Substitutions in a minibinder against a ribosomal protein N-acetylase

The target was an acetyltransferase, a ribosomal protein N-acetylase from Alphaproteobacteria.

Target sequence: MSFPPAKIESSRLFLRRAQLRDASAIFDGYGHDAEVIRYLSWHSHQSIKDTRDYLRQVKEDWDQGKSYTYAICLEKDSPLIGMVMMRVRDERATFGYAMGRNYWGKGYVPEALSTLIDLALAQPDIWRAEAYCDVENISSARVMEKVGMTYEGVLRRWTRHPNVSDAPRDCLMYSKVK

Starting binder sequence: DEEERSEEKRELKEDYNPQADILLAYMQRLQERARNSSDPEEIEQARERFEQALASFLQAVERYQQQLAEID

Predicted structure:
Amino acid sequence: MSFPPAKIESSRLFLRRAQLRDASAIFDGYGHDAEVIRYLSWHSHQSIKDTRDYLRQVKEDWDQGKSYTYAICLEKDSPLIGMVMMRVRDERATFGYAMGRNYWGKGYVPEALSTLIDLALAQPDIWRAEAYCDVENISSARVMEKVGMTYEGVLRRWTRHPNVSDAPRDCLMYSKVK
Amino acid sequence: DEEERSEEKRELKEDYNPQADILLAYMQRLQERARNSSDPEEIEQARERFEQALASFLQAVERYQQQLAEID
Repeated sequence: MSFPPAKIESSRLFLRRAQLRDASAIFDGYGHDAEVIRYLSWHSHQSIKDTRDYLRQVKEDWDQGKSYTYAICLEKDSPLIGMVMMRVRDERATFGYAMGRNYWGKGYVPEALSTLIDLALAQPDIWRAEAYCDVENISSARVMEKVGMTYEGVLRRWTRHPNVSDAPRDCLMYSKVK
Repeated sequence: DEEERSEEKRELKEDYNPQADILLAYMQRLQERARNSSDPEEIEQARERFEQALASFLQAVERYQQQLAEID
């Protein structure tokens, strides 16, 4: 079985590669929702064309092994409600996610993230799963705690969150190791 | 111009049609599931998911109409 698999099932979710046909679901669901995108690494999408361009990059990144973006769905053949992303570099897997506001508070992100983390750590050459969030993003920190990740500390001026500040942001680092 | 606006409208429809098709088919399956199931938990889940899908469908229609008006 190749890693990462193109399709994954968990107890309540169906994960599949994000595709161009997801453009309107992403754009309408959170592509320009200030609350959803506040701590993401990309600017608000001004039109659905921006979302299509993003998805073309997502496909190319997956095909090149640079990054793997999954659509989160409630079941097979249902609409995208969020995304979970994984990047493998060296012996580490780094994770991120976004969830449409109407689906917050139902445990979907912890389930999707836990499923991908378990798959990554099952690989013989991946020793560490990690995720980080803006120091002000308490909801994301709680998600990482729910999936059993260990808080490791603050990464100062770690990355940009363009919807928060023009300067790089301090982030909380969490990990899970095998 | 009018030809450019017509092309923009066509592209907008092509972006939204797949989501609309998926949502309508999904809502139909959820209605059938709720109608035909004898499991109260399955019925409640199907109804909740139907309401969420309906909200998403109405939001998509509203967004489509807003963008269409901006082209005109």

Every structure and every verdict on binding here was a prediction from a computed model, and none was measured.

1. With Arg63Gln in place in its second helix, the binder appeared to match the starting design in predicted binding. Neither version settled reliably on the target, so contacts could not explain the tie. The starting design remained the template, the best design so far and the parent of the next mutant.

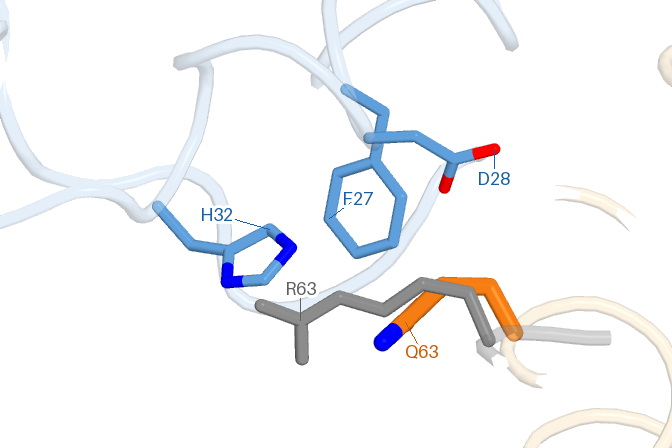
Binder substitution Arg63Gln, with the old side chain gray, the new one orange, and target residues Phe27, Asp28 and His32 blue. Only one of the repeated predictions is pictured each time, with dashes for its possible hydrogen bonds; the discussion ignores those that don't recur across predictions.

2. Arg33Lys, in the first helix, made the binder's predicted binding worse. The positive charge was preserved, and with neither version dependably placed, the cause stayed unclear. The template kept its arginine.

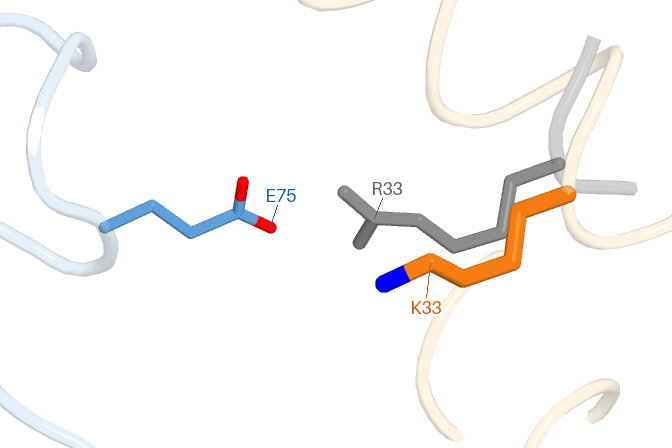
Binder substitution Arg33Lys, shown with target Glu75.

3. Introduced into the first helix, Leu23Ala gave a greatly improved predicted affinity. The binder now took up a definite position, with its Ala23 just grazing target Pro79. Since alanine contributed so little contact, the likely benefit was the removal of bulk that had kept the helix from seating against this target loop. This mutant became the template.

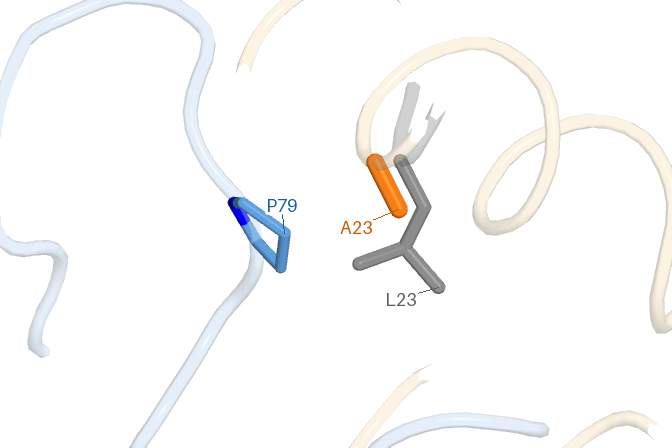
Binder substitution Leu23Ala, shown with target Pro79.

4. Following Tyr16Leu+Pro18Asp, both in the first helix, the binder was predicted to bind more weakly. Its Tyr16 had rested against target Ser24, Asp28 and Ile48 and hydrogen-bonded to Asp28, whereas leucine made no lasting contact. Binder Pro18 had only brushed target Arg21, and aspartate formed a salt bridge with target Arg52. That bridge apparently could not repay the losses, though neither substitution was tested alone.

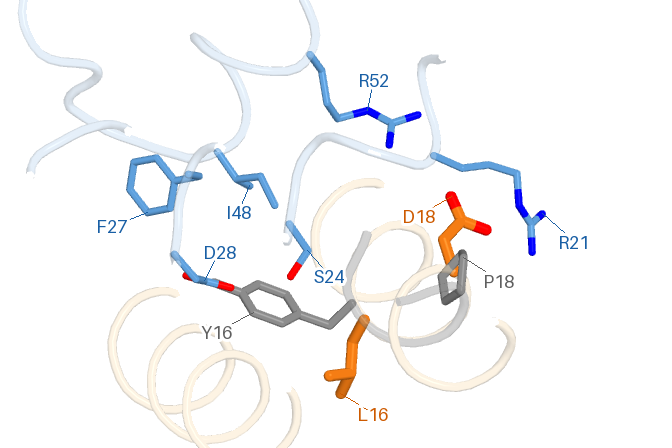
Binder substitutions Tyr16Leu+Pro18Asp, with target Arg21, Ser24, Asp28, Ile48 and Arg52.

5. Arg29Tyr+Arg49Glu, one in each helix, seemed to diminish predicted affinity sharply. Both arginines had formed salt bridges with target Glu75, and binder Arg29 had also hydrogen-bonded to the target backbone at Lys76 and Asp77. The mutant could no longer be placed reliably. Removing positive charge and adding negative charge beside this acidic loop was the probable cause.

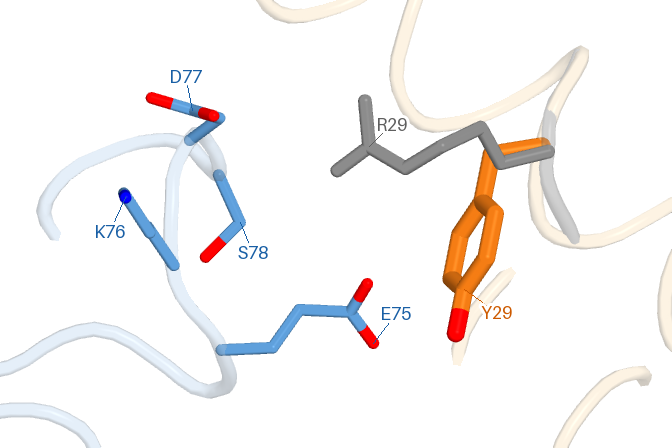
Binder substitution Arg29Tyr, overlaid on the earlier pose, with target Glu75, Lys76, Asp77 and Ser78.

6. Mutant Ala53Thr+Ala60Met, modelled against the target, showed a gain in affinity. These second-helix alanines had lightly touched target Tyr103 and Asp28, respectively. Threonine now also brushed target Pro79, methionine also brushed target Ser24, and binder Tyr26 gained a hydrogen bond to target Glu75. The larger side chains may have filled spare room, but their contributions could not be separated. Both entered the template.

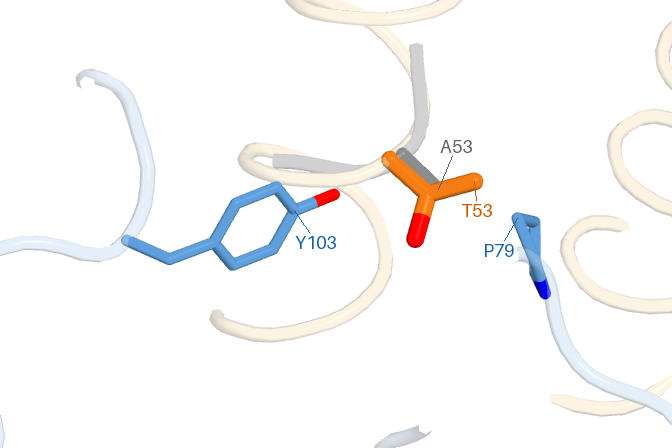
Binder substitution Ala53Thr, with target Pro79 and Tyr103.

7. With Arg33Tyr+Arg63Lys in place, the binder appeared to fall far short of the template in predicted binding. Its Arg33 had formed a salt bridge with target Glu75, and its Arg63 had lain against target Asp28 and His32. The mutant had no dependable placement. Tyrosine could not supply the salt bridge, although either substitution might have done the damage.

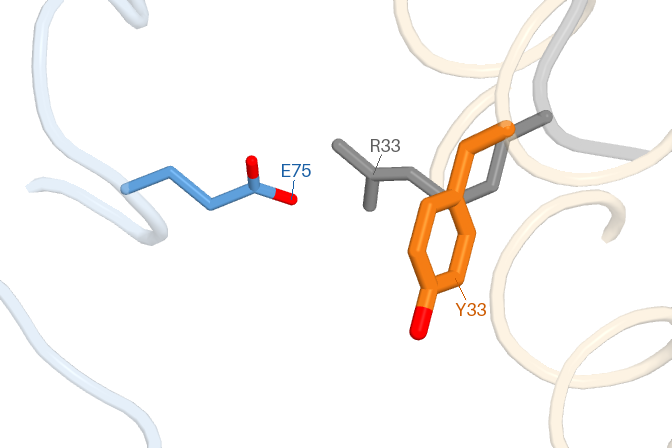
Binder substitution Arg33Tyr, overlaid on the earlier pose, with target Glu75.

8. Tyr16Phe+Arg33His made the computed binding far worse, and the binder's position again became uncertain. Phenylalanine lacked the hydroxyl for hydrogen bonding to target Asp28, while histidine, shorter than arginine and mostly neutral, was a poor partner for target Glu75. The loss of either polar link, or both, plausibly explained the result.

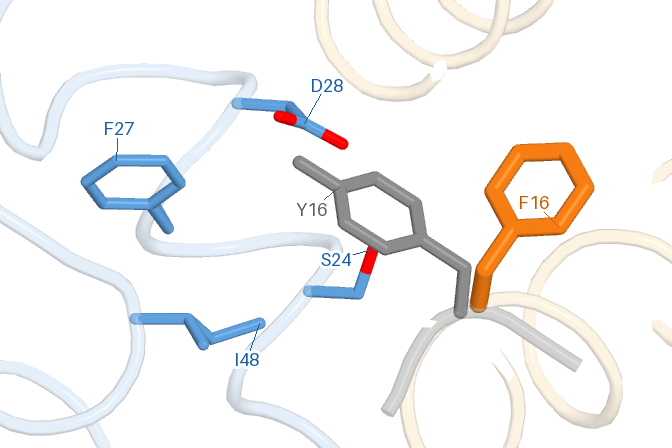
Binder substitution Tyr16Phe, with target Ser24, Phe27, Asp28 and Ile48.

9. Introduced alone, Arg49Asp gave a severely compromised predicted affinity. Binder Arg49 had leaned on target Leu74, paired with target Glu75 and hydrogen-bonded to the backbone of target Arg12. Aspartate scarcely reached target Leu74 and Tyr108, and binder Tyr26, Gln52 and Ser56 lost hydrogen bonds too. A short, negative side chain seemed badly suited to this acidic neighbourhood.

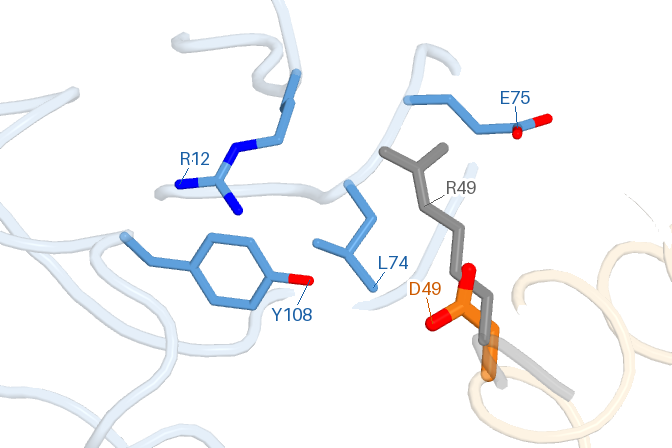
Binder substitution Arg49Asp, with target Arg12, Leu74, Glu75 and Tyr108.

10. Following Glu8Arg+Arg49Leu+Ser56Asn+Gln59Arg, the binder was expected to bind more weakly. Binder position 8 made no lasting contact in either form. Leucine at 49 still met target Leu74 but lacked arginine's polar links. Asparagine at 56 gave up serine's hydrogen bonds to target Asn102 and Tyr103, and the hydrogen bond from position 59 moved from target Asn102 to the backbone of target Asp28. No single substitution could be blamed, and none was kept.

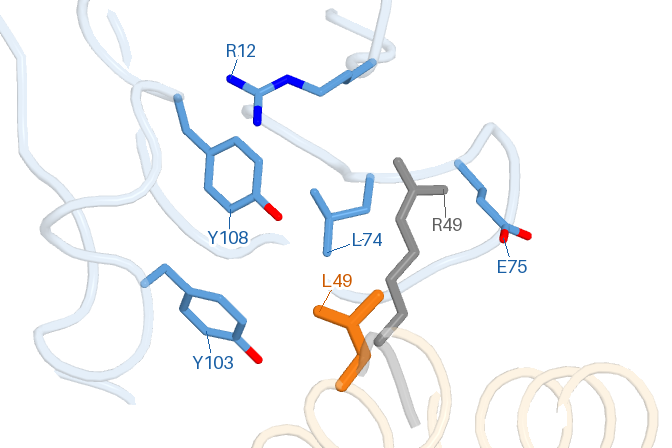
Binder substitution Arg49Leu, with target Arg12, Leu74, Glu75, Tyr103 and Tyr108.

11. Tyr26Trp+Glu48Asp seemed to diminish modelled affinity. Tryptophan preserved the tyrosine's packing against target Glu75, Ser78 and Pro79 and added Leu74, but lost the hydrogen bond to Glu75. In the second helix, aspartate, a carbon shorter than glutamate, lost the salt bridge to target Lys106. Extra packing apparently did not offset the missing polar contacts, and the template stood.

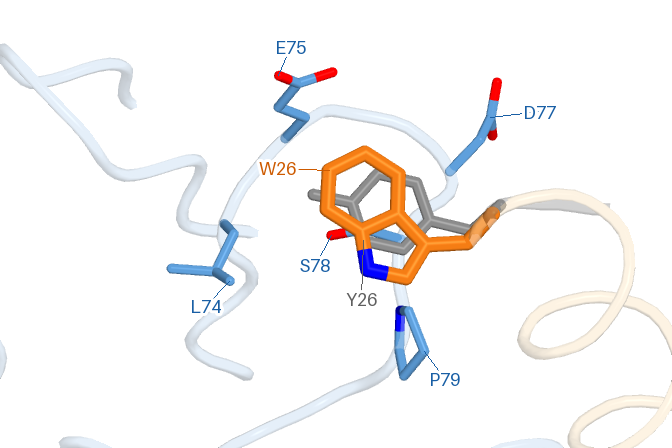
Binder substitution Tyr26Trp, with target Leu74, Glu75, Ser78 and Pro79.

12. Mutant Gln52Ile, assessed against the target, showed a predicted gain in affinity. This second-helix glutamine had hydrogen-bonded to the backbone of target Asn102 and rested on target Tyr103. Isoleucine instead nestled against target Asn102, Tyr103 and Lys106, suggesting that nonpolar packing was worth more here than hydrogen bonding. It was carried forward.

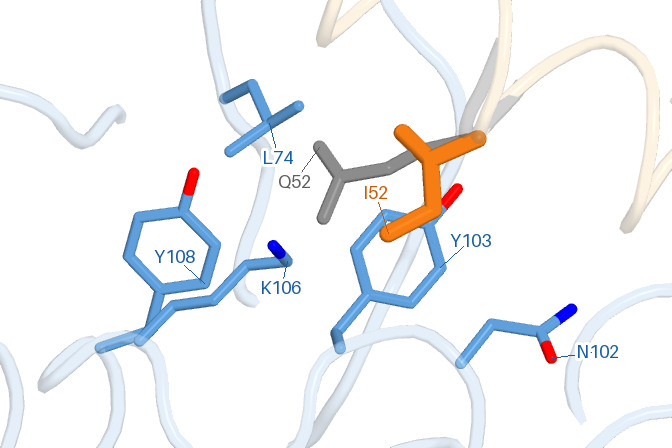
Binder substitution Gln52Ile, with target Asn102, Tyr103 and Lys106.

13. With Arg49Asp placed in this updated template, the binder was predicted to underperform it by a wide margin. The arginine's links to target Glu75 and the Arg12 backbone vanished again, and aspartate only skimmed target Leu74 and Tyr103. New salt bridges from binder Arg29 and Arg63 did not rescue it, strengthening the case against an acid at position 49.

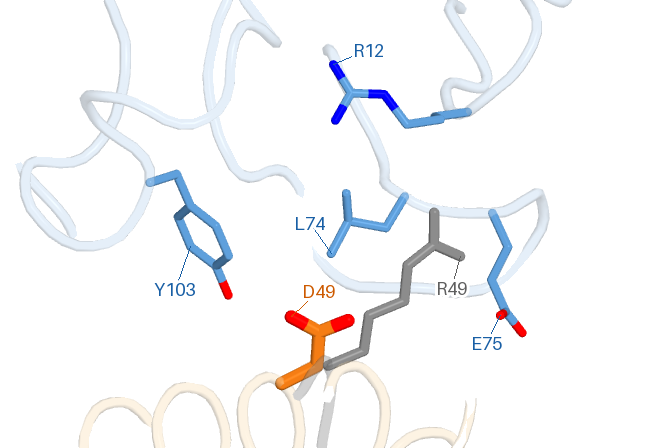
Binder substitution Arg49Asp, with target Arg12, Leu74, Glu75 and Tyr103.

14. Ile22Thr+Gln66Ala made the binder's computed binding better. Threonine sat against target Ser78 and Pro79, as isoleucine had, and binder position 66 had no stable contact before or after, so the local contacts offered little explanation. Elsewhere, target Asp28 gained a hydrogen bond from binder Gln19 and a salt bridge from binder Arg63, perhaps through a small shift in seating. Both substitutions joined the template.

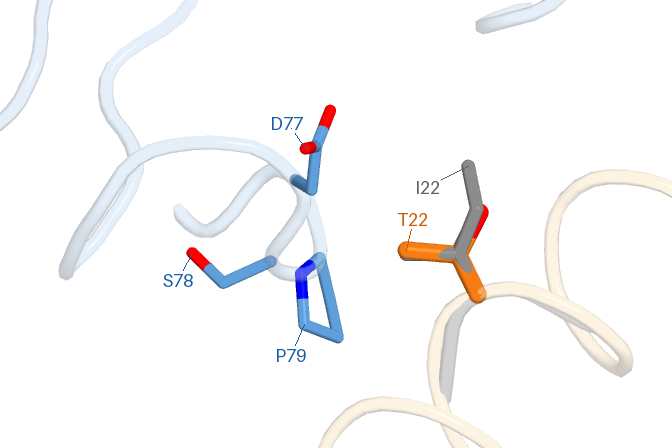
Binder substitution Ile22Thr, with target Asp77, Ser78 and Pro79.

15. Introduced together, Arg10Gln+Asp15Phe+Ser56Asn+Gln59Lys gave an improved predicted affinity. Binder position 10 had no lasting contact either way. At 15, phenylalanine exchanged aspartate's salt bridge with target Arg52 for packing against target Ala23, Ile48 and Arg52, while binder Tyr16 lost its hold on target Ser24 and Asp28. Binder positions 56 and 59 gave up hydrogen bonds to target Asn102 and settled against target Asp28, the lysine bonding to its backbone. The new packing may have outweighed the losses, but the credit belonged to the set, which became the template.

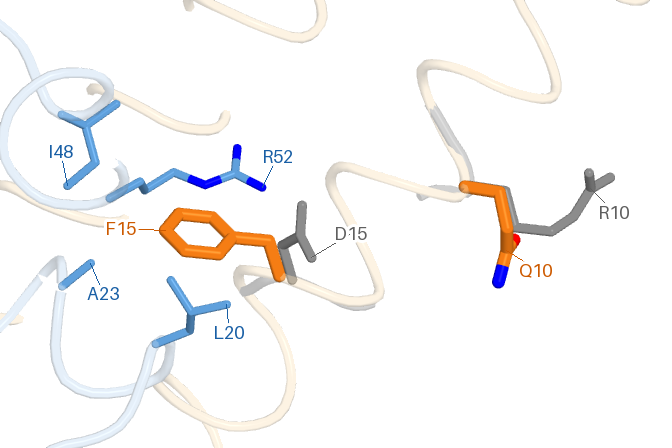
Binder substitutions Arg10Gln+Asp15Phe, with the two binders overlaid, beside target Leu20, Ala23, Ile48 and Arg52.

16. Following Arg63Lys, the binder was predicted to bind far more weakly. Arginine had hydrogen-bonded to target Ser24, lain against target Phe27 and Ile48, and formed a salt bridge with target Asp28. Lysine engaged only Asp28, through packing and a hydrogen bond to its backbone. Charge alone seemed insufficient without arginine's broad, flat guanidinium group. Glutamine had been tolerated here earlier, but in a binder with no settled interface to lose. Arginine stayed.

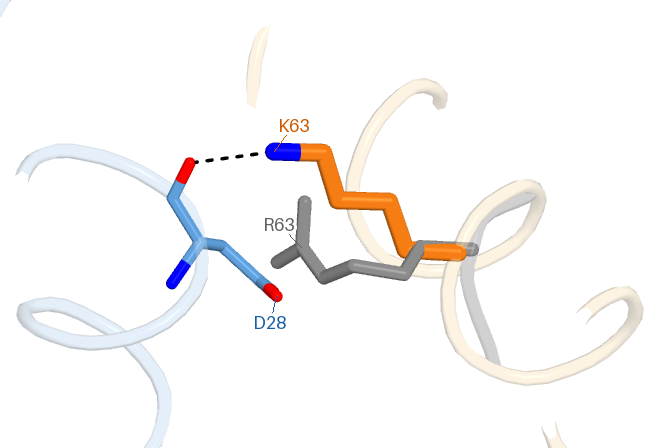
Binder substitution Arg63Lys, with the two binders overlaid, beside target Asp28.

17. Glu48Ala seemed to leave predicted affinity intact. The glutamate's salt bridge with target Lys106 disappeared, and alanine made no lasting contact in its place. That bridge probably contributed little, as is common for charge pairs exposed to water. The template was left unchanged.

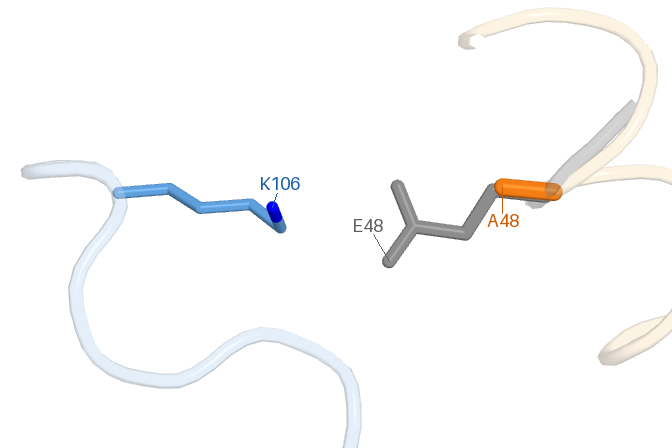
Binder substitution Glu48Ala, with target Lys106.

The best design overall was mutant 15, predicted to bind far better than the start and modelled with a well-defined interface. It carried Arg10Gln+Asp15Phe+Ile22Thr+Leu23Ala+Gln52Ile+Ala53Thr+Ser56Asn+Gln59Lys+Ala60Met+Gln66Ala.

Final binder sequence: DEEERSEEKQELKEFYNPQADTALAYMQRLQERARNSSDPEEIEQARERFEITLANFLKMVERYQAQLAEID

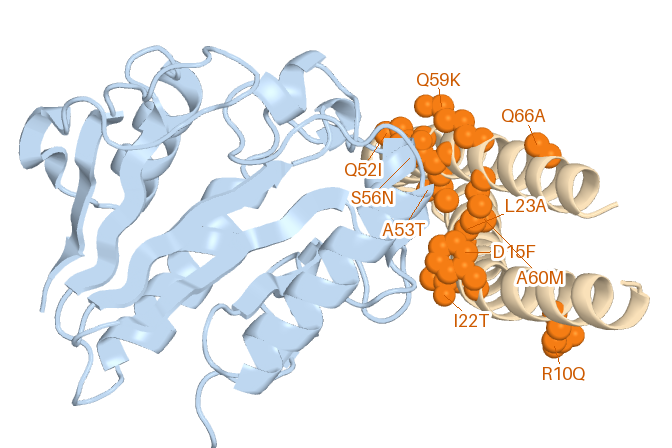
The whole final complex, with the target pale blue, the binder pale orange, and side chains that differ from the start as orange spheres.

The predictions favored arginines facing two acidic regions of the target. At the loop around target Glu75, binder Arg29 and Arg33 supplied salt bridges, while binder Arg49 ended up against target Leu74 and hydrogen-bonded to target Tyr108. At the helix bearing target Asp28, binder Arg63 combined a salt bridge with packing, supported by binder Gln19, Asn56, Lys59 and Met60.

They also favored a small residue at binder position 23, near target Pro79, and nonpolar isoleucine at 52, against target Asn102 and Tyr103. Binder Thr22 and Tyr26 covered target Ser78 and Pro79, and binder Phe15 covered target Ala23 and Ile48, although these positions were changed only in combinations. The clearest things to avoid, by these predictions, were bulky leucine at binder position 23, an acid at 49 and lysine at 63, and every mutant that replaced the binder's Arg29 or Arg33 also fared worse.